Scientist: The target is zebrafish barrier-to-autointegration factor: MSSTSQKHKDFVAEPMGEKSVMALAGIGEVLGKRLEEKGFDKAYVVLGQFLVLRKDEELFREWLKDTCGANTKQQGDCYSCLREWCDSFL

The starting nanobody, numbered sequentially along its chain, is: QWQLVESGGGLVQAGGSLRLSCTASGFDVEIVGMGWYRQTAGNEREWVAFINLGGVTRYADSVKGRFTISRDNAKNTVYLQMNSLKPEDTAVYYCAANTLENIGGYHWGQGTPVTVSS

Every structure and binding outcome here is computed, not measured.

What does N52->I + L100->Y + I103->V do to the nanobody?

Colleague: N52 in CDR2 and L100 and I103 in CDR3 have no assignable contacts, because the starting design has no reliable placement on the target. The mutant is predicted to bind worse. Its placement is also uncertain, leaving the cause unclear.

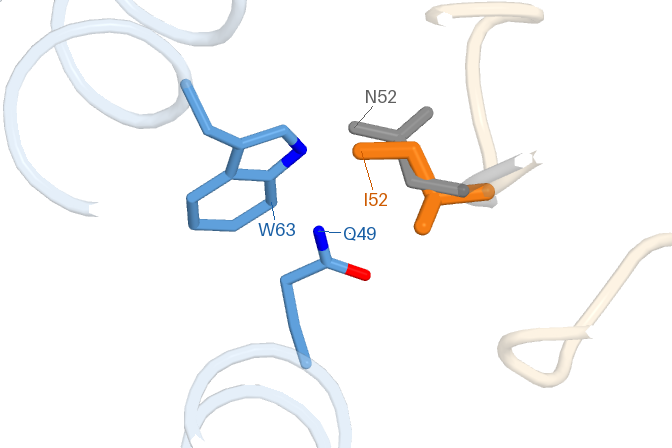
N52->I near target Q49 and W63, with the parent overlaid on the mutant's pose (old side chain gray, new orange, target blue). Only one of the repeated predictions is pictured each time, with dashes for its possible hydrogen bonds; the description keeps to bonds found in a majority of the models.

Scientist: What about L100->I + E101->L, both in CDR3?

Colleague: Predicted binding is about unchanged. Neither design settles into a dependable pose, and the starting sequence remains the parent.

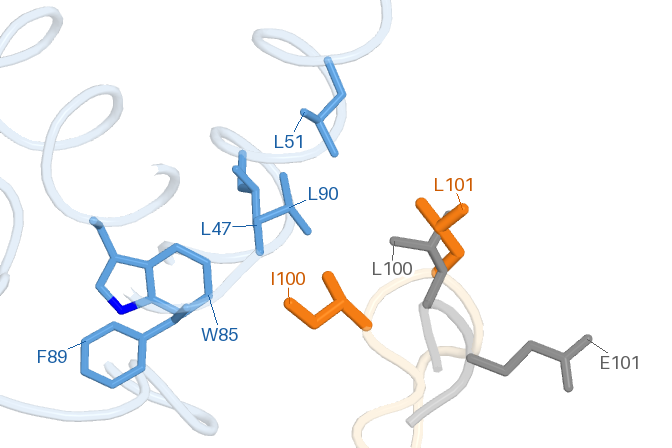
L100->I + E101->L near target L47, L51, W85, F89 and L90.

Scientist: And D28->T in CDR1, with L53->I + R58->K in CDR2?

Colleague: Again the old contacts are unknown, and the change is computed to be neutral. I53 now meets target L90, with a hydrogen bond between their backbones, and K58 lies against target S88 and F89. These contacts bring no clear gain, so the parent stays.

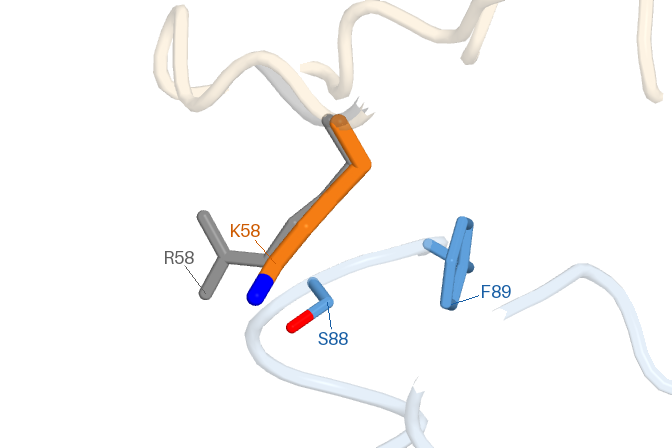
R58->K beside target S88 and F89.

Scientist: Suppose those CDR2 positions turn aromatic, with L53->W + R58->Y?

Colleague: That is predicted to weaken binding. The rings add bulk, but there is no trustworthy pose to show whether crowding is responsible.

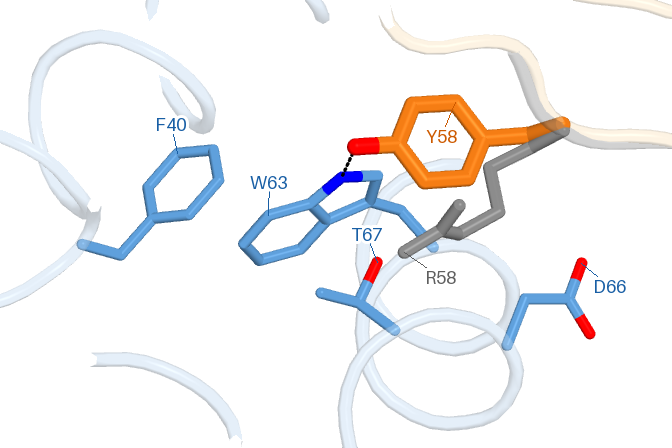
R58->Y near target F40, W63, D66 and T67, with the parent overlaid on the mutant's pose.

Scientist: How does E30->S + L53->I + G104->P fare?

Colleague: This alters all three loops of the still unplaced parent and is computed to be unfavorable. Proline restricts a backbone that glycine leaves flexible, but the pose is too uncertain to assign blame.

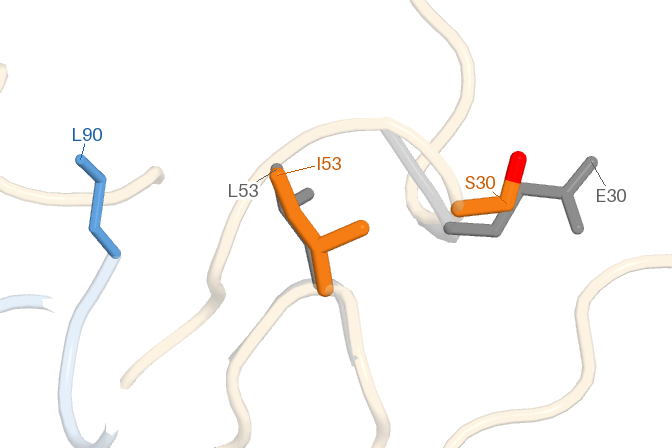
L53->I + E30->S, shown with target L90.

Scientist: And I31->D + L53->I + N98->Q?

Colleague: These also span the three loops, with no old contacts to compare. The mutant is predicted to bind better and becomes the parent. Q98 hydrogen-bonds to the backbone of target F89, I53 grazes target L90, and D31 has no consistent partner. Glutamine's extra reach may help, though no mutation is isolated.

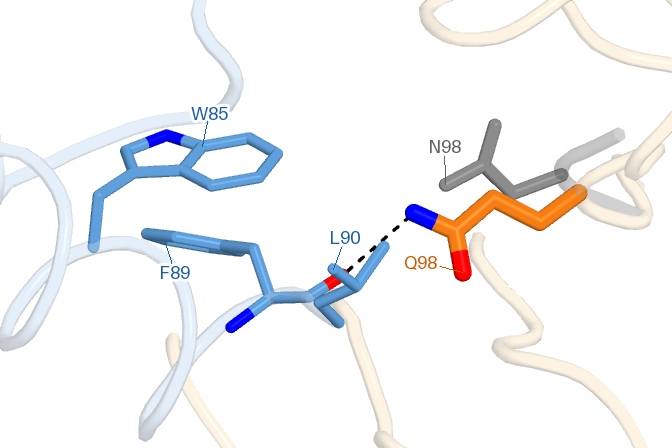
N98->Q near target W85, F89 and L90.

Scientist: What happens with N52->E + I53->V on that parent?

Colleague: N52 hydrogen-bonds to the target backbone at D87 and S88 and rests against S88 and F89, while I53 brushes target L90. Binding is predicted to weaken sharply, and the pose becomes unreliable. Glutamate probably fits poorly because it cannot donate hydrogen bonds as asparagine does, and it brings negative charge toward the target's acidic C-terminus.

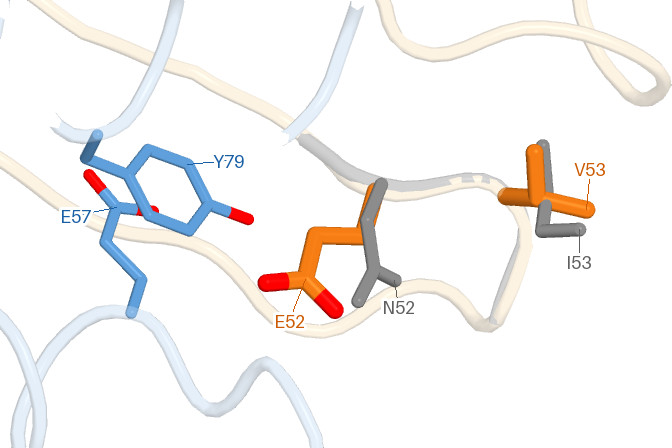
N52->E + I53->V near target E57 and Y79, with the parent overlaid on the mutant's pose.

Scientist: What about E30->S + R58->K?

Colleague: E30 has no regular partner, whereas R58 hydrogen-bonds to target S88 and lies against it and F89. Predicted binding hardly moves, so neither mutation is kept. K58 retains the packing without the bond, and N52 loses its packing with target S88. New contacts, from framework W47 to target A13 and from Y106 to target P15, may compensate.

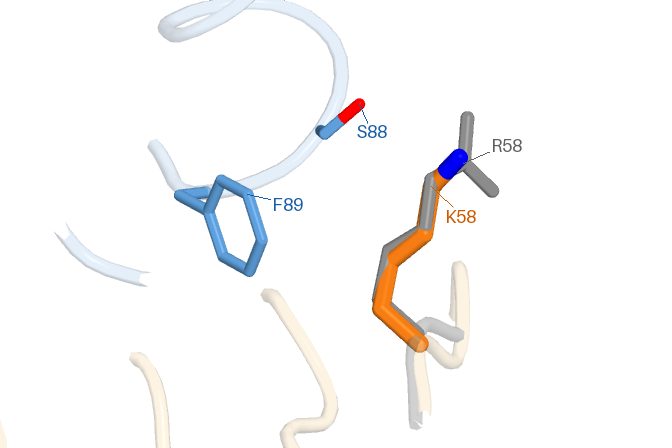
R58->K with target S88 and F89.

Scientist: And R58->K + L100->I?

Colleague: R58 starts with the same contacts, and L100 has no lasting ones. This pair is computed to be unfavorable. K58 touches only target F89, and N52 again loses packing with target S88. That looser hold may outweigh a new contact between I103 and target G48.

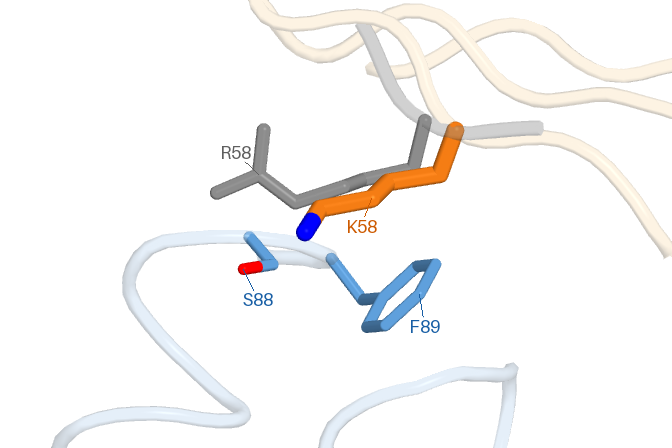
R58->K next to target S88 and F89.

Scientist: What does N52->S + V56->R + R58->H do?

Colleague: N52 and R58 supply CDR2's hydrogen bonds, and V56 skims target D87 and S88. The mutant is predicted to bind far worse and has no dependable placement. Shortening both bonding side chains is a plausible cause, though the bulky new arginine could contribute.

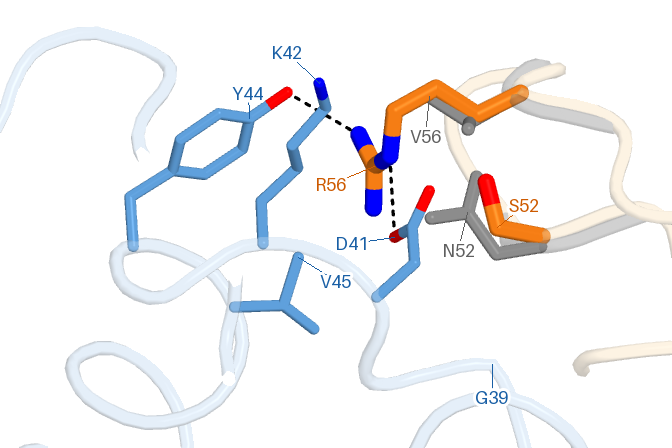
V56->R + N52->S near target G39, D41, K42, Y44 and V45, with the parent overlaid on the mutant's pose.

Scientist: How about T57->I + G105->H?

Colleague: Neither T57 in CDR2 nor G105 in CDR3 consistently reaches the target. The pair is predicted to strengthen binding and is carried forward. H105 lightly meets target E18 and Y44, L100 now leans on target L90, and I57 stays out of contact. The gain may come from a better seated CDR3, but an indirect effect of I57 is possible.

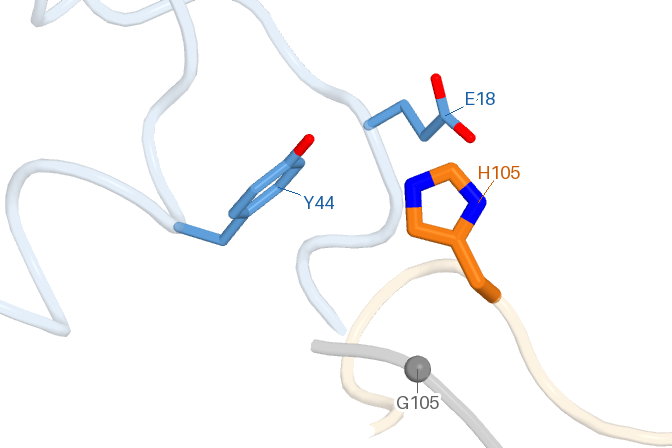
G105->H near target E18 and Y44.

Scientist: And L100->I + Y106->P?

Colleague: L100 has that contact with target L90, and Y106 only grazes target P15. The change is computed to be favorable, giving a new parent. I100 sits against target L51, I103 gains target Y44 and W85, and H105 closes in on target E18. P106 has no stable contact, so it may shape CDR3 instead. L100->I also appears in a neutral and an unfavorable mutant, so it cannot simply take the credit.

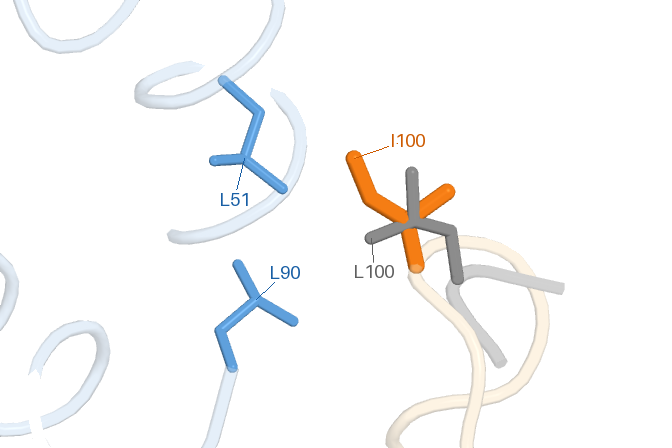
L100->I near target L51 and L90.

Scientist: What about F50->S + N52->S in CDR2?

Colleague: F50 lies against target F89. N52 makes its backbone bonds and touches target S88, F89 and L90. Predicted binding is much worse. Both serines still reach target F89, but S52 bonds only to target D87. Q98 loses its bond, and I103 loses target Y44 and W85, suggesting that smaller side chains here unsettle CDR3 too.

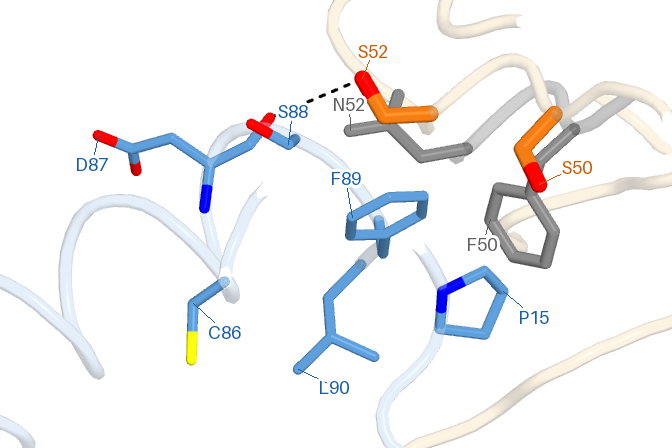
F50->S + N52->S near target P15 and C86 through L90.

Scientist: And E30->S + E101->Y?

Colleague: Neither glutamate steadily engages the target. The mutant is predicted to bind about as well as the parent, which stays. R58 gains a hydrogen bond to the backbone of target V12, but both new side chains remain outside the interface, which probably explains the indifference.

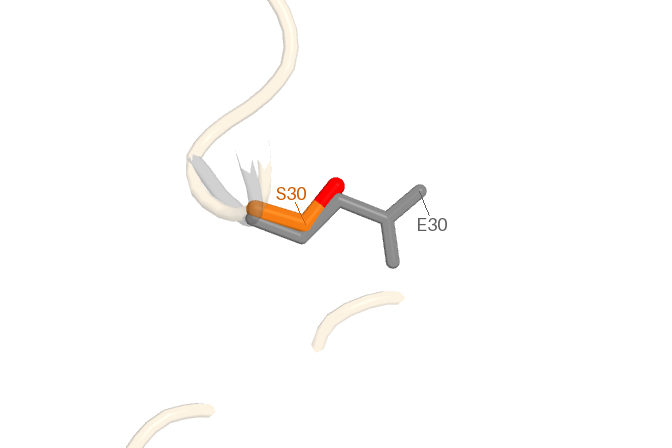
E30->S, with no target residue near enough to draw.

Scientist: What comes of Q98->M + G104->Q?

Colleague: Q98 bonds to the backbone of target F89, and G104 brushes target G17, E18 and Y44. These mutations are predicted to weaken binding. M98 nestles against target W85 and F89, and Q104 against target E18 and Y44, but methionine cannot supply the bond, and I103 loses target Y44 and L47. The added packing apparently fails to repay those losses.

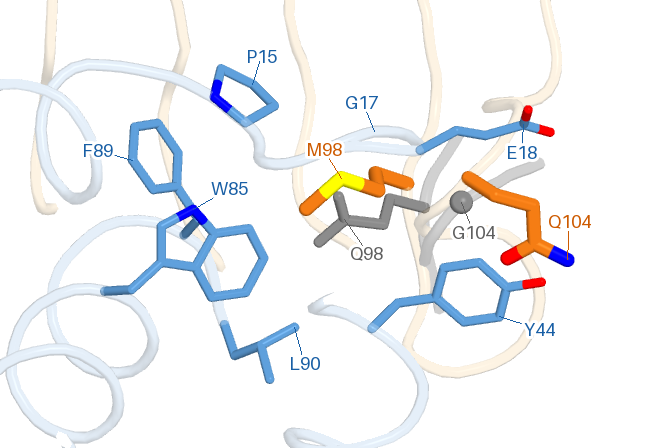
Q98->M + G104->Q among target residues including E18, Y44, W85 and F89.

Scientist: How does F50->M + N52->M + H105->K fare?

Colleague: F50 and N52 hold the target's C-terminal stretch, and H105 now hydrogen-bonds to target E18. The set is computed to be strongly unfavorable. M50 only skims target P15 and F89, while M52 and K105 make contact without hydrogen bonds. Q98 also loses its bond, and I100 leaves target L51. Flexible chains seem to be poor substitutes for these rings and the short amide.

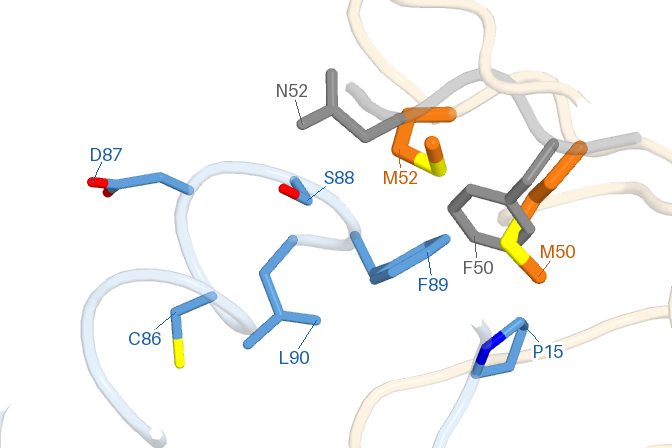
F50->M + N52->M near target P15 and C86 through L90.

Scientist: And D31->I + I53->L?

Colleague: D31 has no persistent contact, and I53 just reaches target L90. The mutant is predicted to bind slightly worse. The new residues behave much like the old, so contacts do not explain the dip.

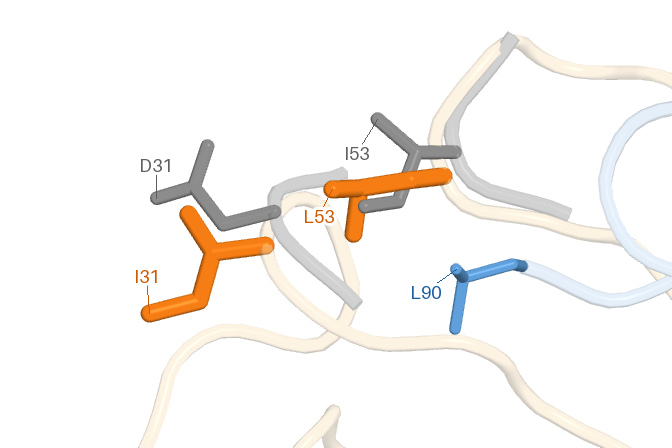
D31->I + I53->L, shown with target L90.

Scientist: Which design is best overall?

Colleague: The one carrying I31->D + L53->I + T57->I + N98->Q + L100->I + G105->H + Y106->P. It has a confidently modelled interface and is predicted to bind far better than the start. Its sequence is: QWQLVESGGGLVQAGGSLRLSCTASGFDVEDVGMGWYRQTAGNEREWVAFINIGGVIRYADSVKGRFTISRDNAKNTVYLQMNSLKPEDTAVYYCAAQTIENIGHPHWGQGTPVTVSS

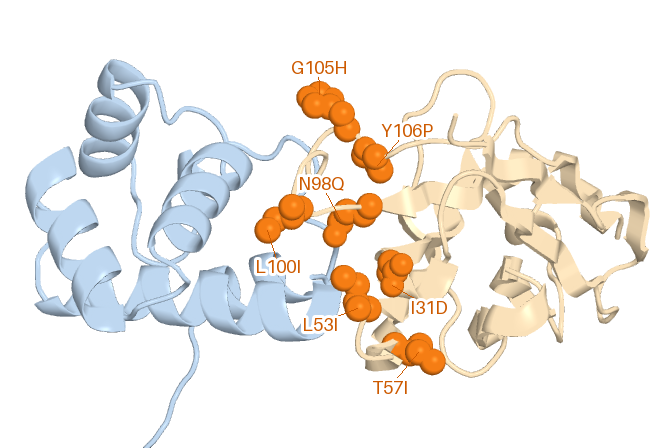
The final complex, with the target pale blue, the binder pale orange and side chains that differ from the start as orange spheres.

Scientist: So what does this target want from a binder?

Colleague: The predictions favor hydrogen-bond donors aimed at its C-terminal end: N52 to the backbone of target D87 and S88, Q98 to the backbone of target F89, and R58 to target S88. Aromatic W47 and F50 flank that same F89. In CDR3, they favor branched hydrophobic residues, with I100 on target L51 and I103 on target M16, Y44, L47 and W85. H105 adds a bond to target E18, and P106 may brace the loop.

Because mutations come in groups, individual roles remain inferences. Still, every mutant replacing N52 is predicted to bind worse, as is every one replacing F50, while lysine at position 58 is tolerated only in some combinations. Avoid giving up the ring at 50, or trading the backbone-bonding amides at 52 and 98 for hydrophobic packing alone.